# Side-chain replacements in a nanobody against holo-[acyl-carrier-protein] synthase

Target, from Deferribacter: MLGCDIIEISRIKKAYLKYGEKFLDKILSNTEKKIFMEKEGSKYFYLAGRFAAKEAVVKCEDKKILSYTNIEILNSKTGKPFVKIKGVVRDDLKISISHSKDYAIAVCAKL

Starting nanobody: QVQLQESGGGLVQAGGSLRLSCAASGNPLSMFWMGWYRQAPGKEREFVAAIRLYDRTSYADSVKGRFTISRDNAKNTVYLQMNSLKPEDTAVYYCASGWEKYWGQGTQVTVSS

Computed backbone of the complex, before any changes:
Amino acid sequence: MLGCDIIEISRIKKAYLKYGEKFLDKILSNTEKKIFMEKEGSKYFYLAGRFAAKEAVVKCEDKKILSYTNIEILNSKTGKPFVKIKGVVRDDLKISISHSKDYAIAVCAKL
Amino acid sequence: QVQLQESGGGLVQAGGSLRLSCAASGNPLSMFWMGWYRQAPGKEREFVAAIRLYDRTSYADSVKGRFTISRDNAKNTVYLQMNSLKPEDTAVYYCASGWEKYWGQGTQVTVSS
Repeated sequence: MLGCDIIEISRIKKAYLKYGEKFLDKILSNTEKKIFMEKEGSKYFYLAGRFAAKEAVVKCEDKKILSYTNIEILNSKTGKPFVKIKGVVRDDLKISISHSKDYAIAVCAKL
Repeated sequence: QVQLQESGGGLVQAGGSLRLSCAASGNPLSMFWMGWYRQAPGKEREFVAAIRLYDRTSYADSVKGRFTISRDNAKNTVYLQMNSLKPEDTAVYYCASGWEKYWGQGTQVTVSS
């Protein structure tokens, strides 16, 4: 089962500049929001990547729902991304996130 | 606080079409996730369709290819275009926002054979 998504980083930046922290609250978990707040020059790449990754997870699970905040994309100590859904690590979901200058893309595979 | 008002329900013959509307007021962030649910008599409420941020959409398997969810951000309104209606589509249709936090009052759709 595969899911993917791509988003223009400027669309994410524009929404954050318009709505501020309330926009973050709709996309990021508290843990992810703390990580976002620690970033400087790469925070919009992070935010766009997380949006794309969460959409890829939604498409991969073939489920109608989940608040984006219930899907957490975190990094292991080796830097490898992993997925938690409602606090439960999903080792069956593999995710990859990539960026260009203007876009973030993510792929989710259920193995 | 978000208020949702559905409209466009009614009686239609099988094979016909209806378009439901859901007007949202209050917090503009309510438009980040909008959805339609339905409840037939004696049954539990079930998911129909959702539209998410940047127009990502999802549909229940029973309505895929027949129903289309769309949004007009300028009017703060979400639509459900229902084509090829069947008697089993008969239900009260509810609009929801805020990841199912806010609900409208519902609009009746009745599909006659």

The target site comprises helix residues R11, I12, A15, Y19, K22, F23, K26, I27, F51, E55, V58 and Y68, strand residues D5, I6 and I7, and loop residues D62, I65, L66 and S67. Numbering runs sequentially along each chain, not by an antibody scheme.

The structures here are computed, so every effect on binding is a prediction, not a measurement. Each candidate makes one replacement in the current lead, initially the starting nanobody, and is compared with it.

## L to S at position 53

Q: Binder L53, in CDR2, rests against target F23 and F51. What happens to predicted binding with serine?

A: It gets much weaker, and no reliable pose emerges. Serine is probably too small and polar for this aromatic surface.

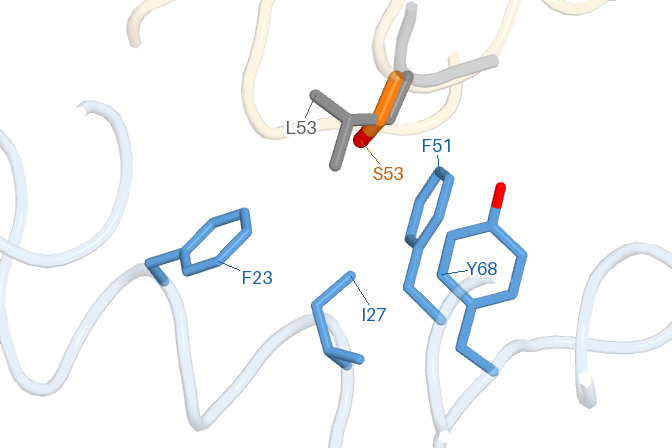
L to S at position 53 near target F23 and F51, with the old side chain gray, the new one orange and target residues blue. Each close-up shows one of several predicted models, with close polar atoms joined by dashes; only those that persist from model to model count as bonds in the text.

## R to G at position 52

Q: Binder R52, in CDR2, forms a salt bridge with target E55. Is modeled binding worse or better with glycine?

A: Far worse, with no convincing placement. Glycine has no side chain to pair with E55.

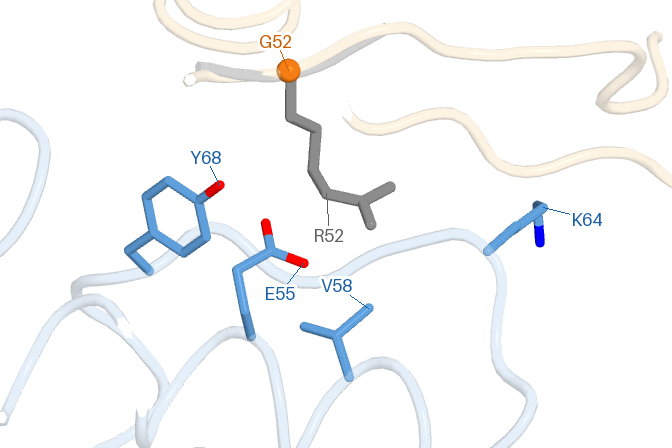
R to G at position 52, overlaid on the earlier pose, near target E55 and Y68.

## R to P at position 52

Q: Does a variant with proline in place of that salt-bridging arginine lose predicted affinity?

A: Yes, a great deal, and its pose is uncertain. Proline lacks the charge and may also distort the loop.

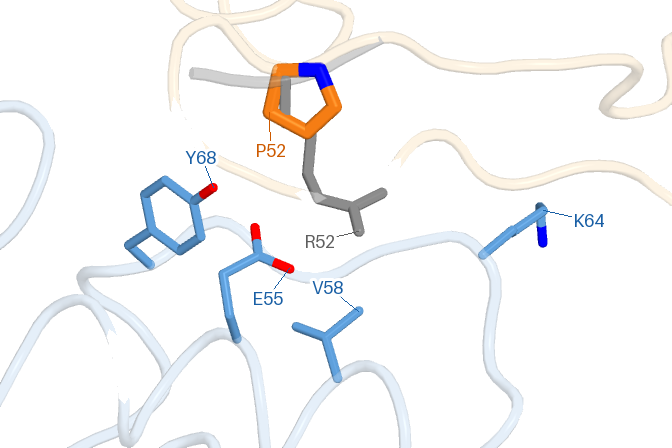
R to P at position 52, overlaid on the earlier pose, near target E55 and Y68.

## Y to Q at position 54

Q: Binder Y54, in CDR2, contacts target I7, R11, I12 and F51 and hydrogen-bonds to R11's backbone. What happens to computed binding with glutamine?

A: It weakens sharply, leaving no dependable pose. A flexible amide likely cannot replace a ring in this largely nonpolar pocket.

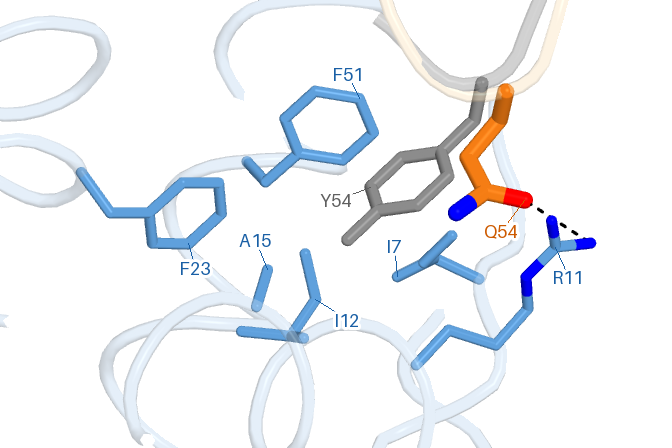
Y to Q at position 54 near target I7, R11, I12 and F51.

## Y to F at position 54

Q: Is predicted binding worse or better with phenylalanine, which lacks that tyrosine's hydroxyl?

A: Better, and this candidate becomes the current lead. The hydrogen bond goes, but the ring keeps its neighbors and adds target A15 and F23. Burying the hydroxyl may cost more than its bond repays.

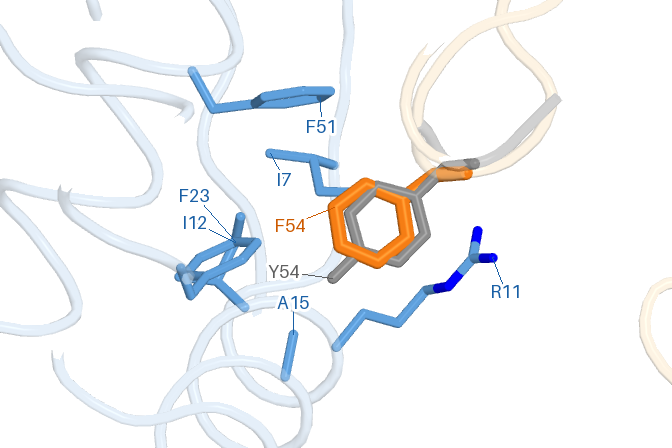
Y to F at position 54 near target I7, I12, A15, F23 and F51.

## E to G at position 100

Q: Binder E100, in CDR3, has no persistent target contact. Does the glycine variant lose modeled affinity?

A: No, affinity is about the same, and the lead stays. Glycine makes no lasting contact either, so the position seems peripheral.

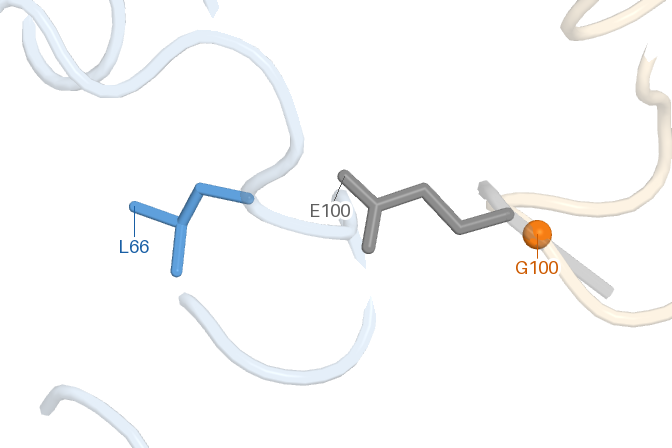
E to G at position 100 near target L66.

## R to K at position 52

Q: In the current lead, binder R52 pairs with target E55 and touches Y68. What happens to predicted binding with lysine?

A: It gets weaker. The salt bridge survives but the Y68 contact does not, suggesting that arginine's reach and flat tip matter alongside its charge.

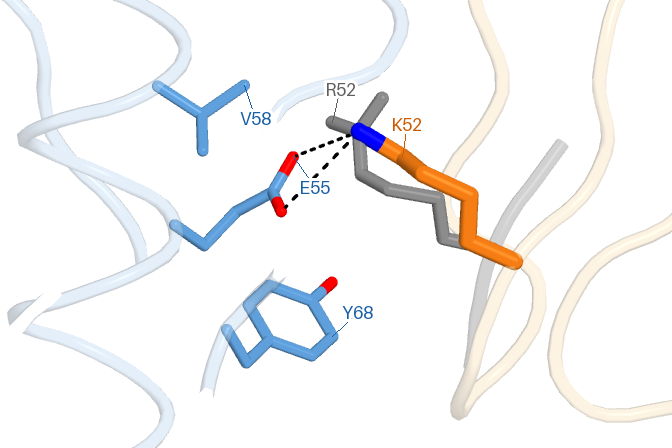
R to K at position 52 near target E55, V58 and Y68.

## W to F at position 99

Q: Binder W99, in CDR3, lies against target L66, S67 and Y68. Is computed binding worse or better with phenylalanine?

A: Neither; it is roughly unchanged, and W99 stays. The smaller ring keeps L66 and S67, and losing Y68 appears to cost little.

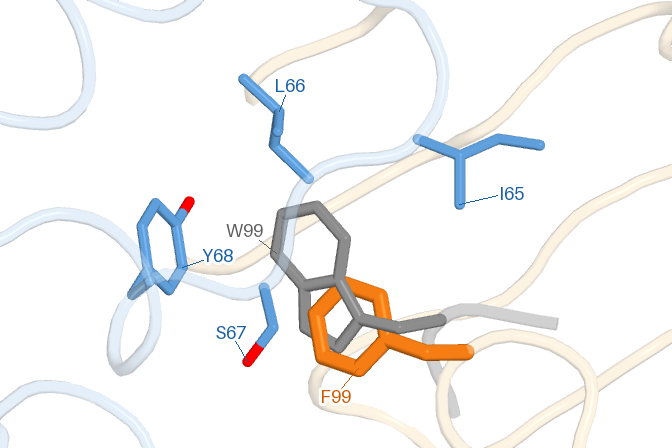
W to F at position 99 near target L66, S67 and Y68.

## R to L at position 56

Q: Binder R56, in CDR2, forms a salt bridge with target D5, hydrogen-bonds to I6's backbone and touches F51 and E55, with positively charged R11 and K59 nearby. Does the leucine variant lose predicted affinity?

A: Yes. Leucine keeps only the F51 and E55 contacts. The lost polar bonds apparently outweigh any relief from charge repulsion.

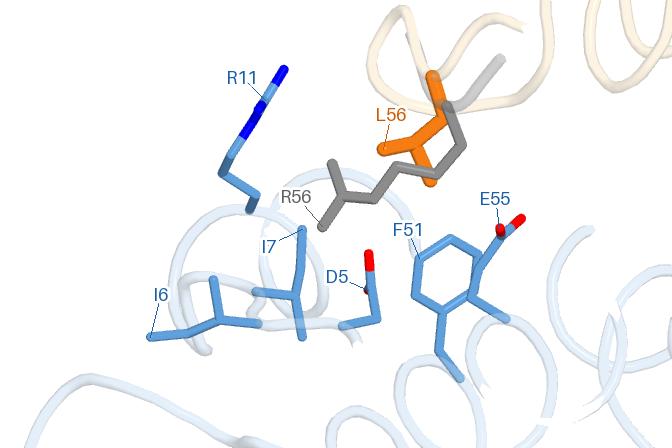
R to L at position 56 near target D5, I6, F51 and E55.

## F to H at position 54

Q: Binder F54 sits among target I7, R11, I12, A15, F23 and F51. What happens to modeled binding with histidine?

A: It gets much weaker, and the complex cannot be placed reliably. Histidine's ring is probably too polar for this pocket.

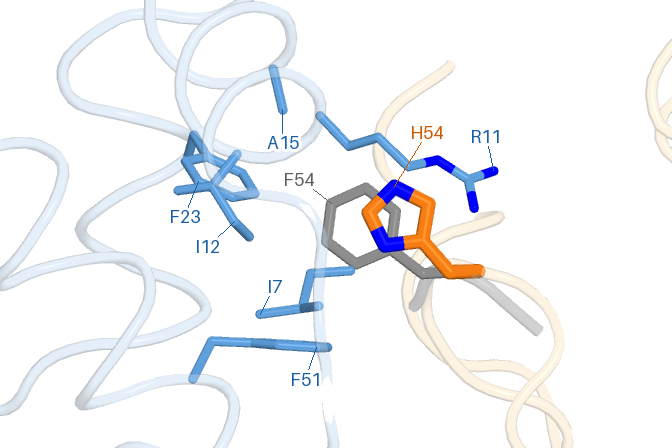
F to H at position 54 near target I7, I12, F23 and F51.

## F to M at position 54

Q: Is predicted binding worse or better with methionine in the same pocket?

A: Worse. Methionine keeps phenylalanine's contacts except target A15. It is suitably nonpolar, but a flexible chain may fill the space less well than a ring.

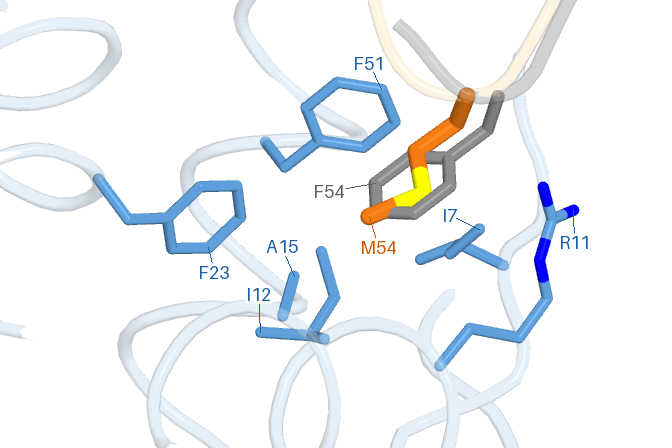
F to M at position 54 near target I12, A15, F23 and F51.

## F to I at position 32

Q: Binder F32, in CDR1, leans on target F23 and K26. Does the isoleucine variant lose computed affinity?

A: No, it gains affinity and becomes the current lead, retaining F54. Isoleucine keeps K26 and trades F23 for Y68. The compact side chain may fit more easily, though the contacts alone do not explain the gain.

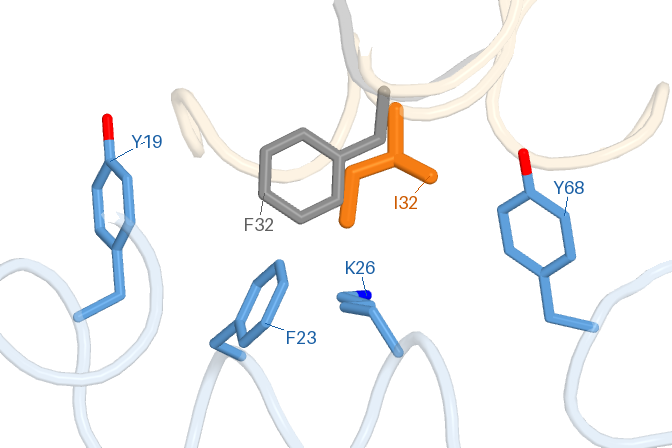
F to I at position 32 near target F23, K26 and Y68.

## R to I at position 52

Q: Binder R52 still engages target E55 and Y68. What happens to predicted binding with isoleucine?

A: It drops steeply, with no trustworthy pose. As with glycine and proline, the missing positive charge is the likely cause.

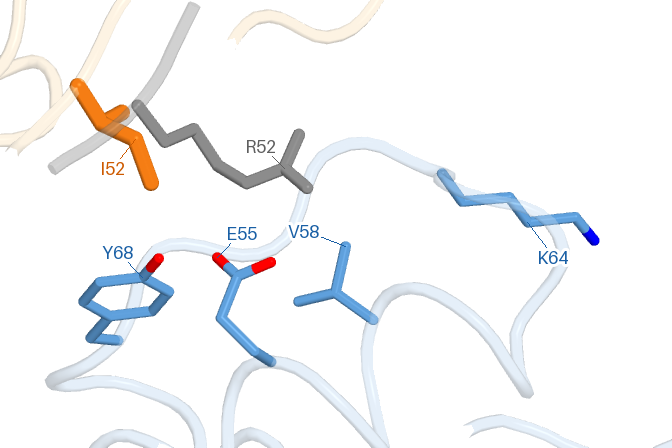
R to I at position 52 near target E55, V58 and Y68.

## F to Q at position 54

Q: With I32 in place, binder F54 contacts target I7, R11, I12 and F51. Is modeled binding worse or better with glutamine?

A: Far worse, and the pose is again unresolved. The pocket still seems to disfavor a polar amide.

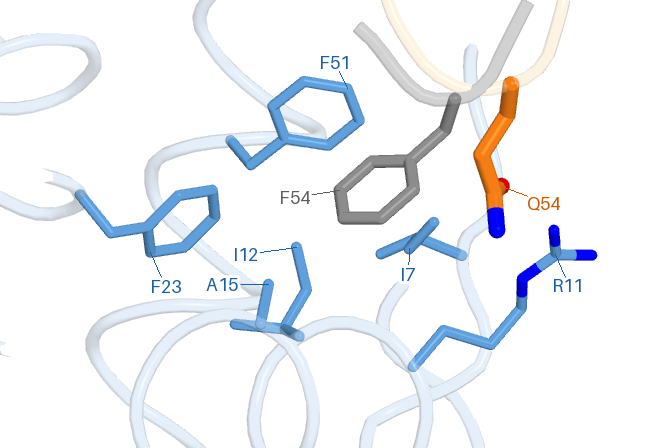
F to Q at position 54 near target I7, R11, I12 and F51.

## W to G at position 99

Q: Binder W99 now covers target I65, L66, S67 and Y68. Does the glycine variant lose predicted affinity?

A: No, affinity is roughly preserved, and the lead stays. Glycine only grazes L66, while binder L53 loses target I27 and binder E100 loses target I65. However, binder W33 picks up target L66, S67 and Y68, which may compensate.

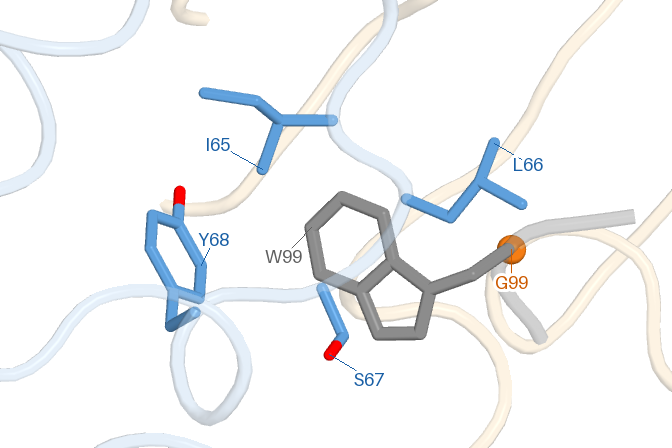
W to G at position 99 near target I65, L66, S67 and Y68.

## R to Q at position 56

Q: Binder R56 still bonds to target D5 and the I6 backbone and touches F51 and E55. What happens to computed binding with glutamine?

A: It gets much weaker. Glutamine hydrogen-bonds to target D5 and K59 and touches E55, but loses I6 and F51, while binder L53 loses target I27 and Y68. Neutral hydrogen bonds seem a poor substitute for the salt bridge.

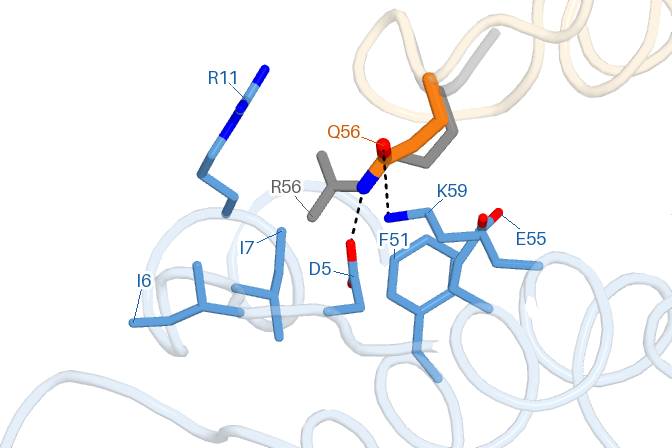
R to Q at position 56 near target D5, I6, E55 and K59.

## R to F at position 56

Q: Is predicted binding worse or better with phenylalanine replacing that arginine?

A: Far worse. The ring lies against target D5, F51 and E55 without polar bonds, and binder L53 again loses target I27 and Y68. The acidic groups are probably left poorly compensated.

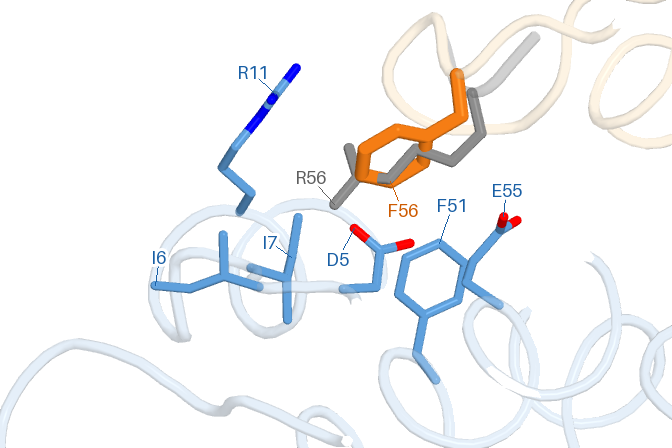
R to F at position 56 near target D5, F51 and E55.

## F to M at position 54, alongside I32

Q: The current lead's F54 touches target I7, R11, I12 and F51. Does the methionine variant lose modeled affinity in this background?

A: Yes, heavily. Methionine keeps those contacts, adds target F23 and hydrogen-bonds to R11 through its backbone. The contacts do not explain the loss; ring shape may matter more.

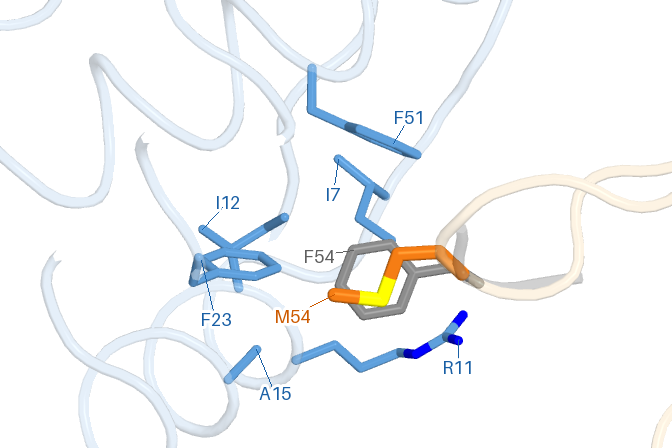
F to M at position 54 near target R11, I12, F23 and F51.

## G to D at position 98

Q: Binder G98, in CDR3, makes no regular target contact. What happens to predicted binding with aspartate?

A: It improves, and this candidate becomes the current lead. Aspartate forms a salt bridge with target K26, the likely source of the gain. Binder W99 also gains a hydrogen bond to target L66's backbone, while binder L53 loses target I27.

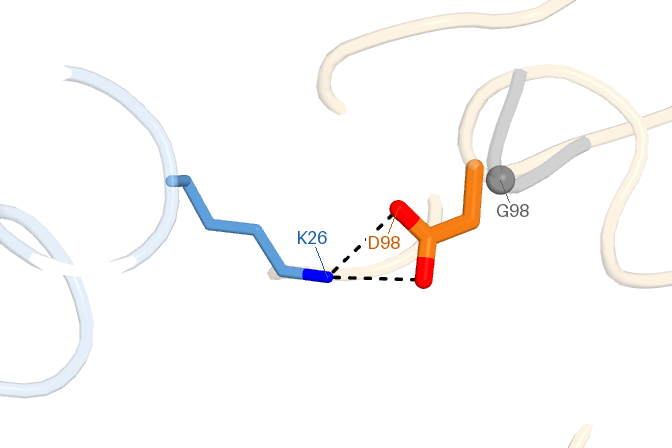
G to D at position 98 near target K26.

## The resulting design

The best design overall carries Y to F at position 54, F to I at position 32 and G to D at position 98. It is predicted to bind far better than the start, with a confidently modeled interface.

Final nanobody: QVQLQESGGGLVQAGGSLRLSCAASGNPLSMIWMGWYRQAPGKEREFVAAIRLFDRTSYADSVKGRFTISRDNAKNTVYLQMNSLKPEDTAVYYCASDWEKYWGQGTQVTVSS

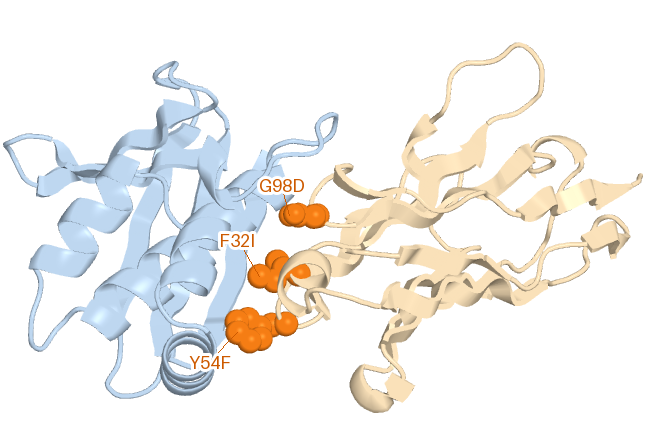
The whole final complex, with the target pale blue, the binder pale orange and side chains that differ from the start as orange spheres.

## What this target wants from a binder

The predictions favor an interface carried by CDR2. Binder positions 52 and 56 prefer arginine, paired with target E55 and D5 respectively. Between them, position 53 favors leucine over serine against target F23 and F51, and position 54 favors phenylalanine in the pocket formed by target I7, R11, I12 and F51.

Around this core, the models favor isoleucine at binder position 32 and aspartate at 98, both meeting target K26. Binder positions 99 and 100 tolerate even glycine, each replaced separately.

The predictions argue against neutral residues at binder positions 52 and 56, lysine at 52, small polar residues at 53, and polar or flexible side chains at 54.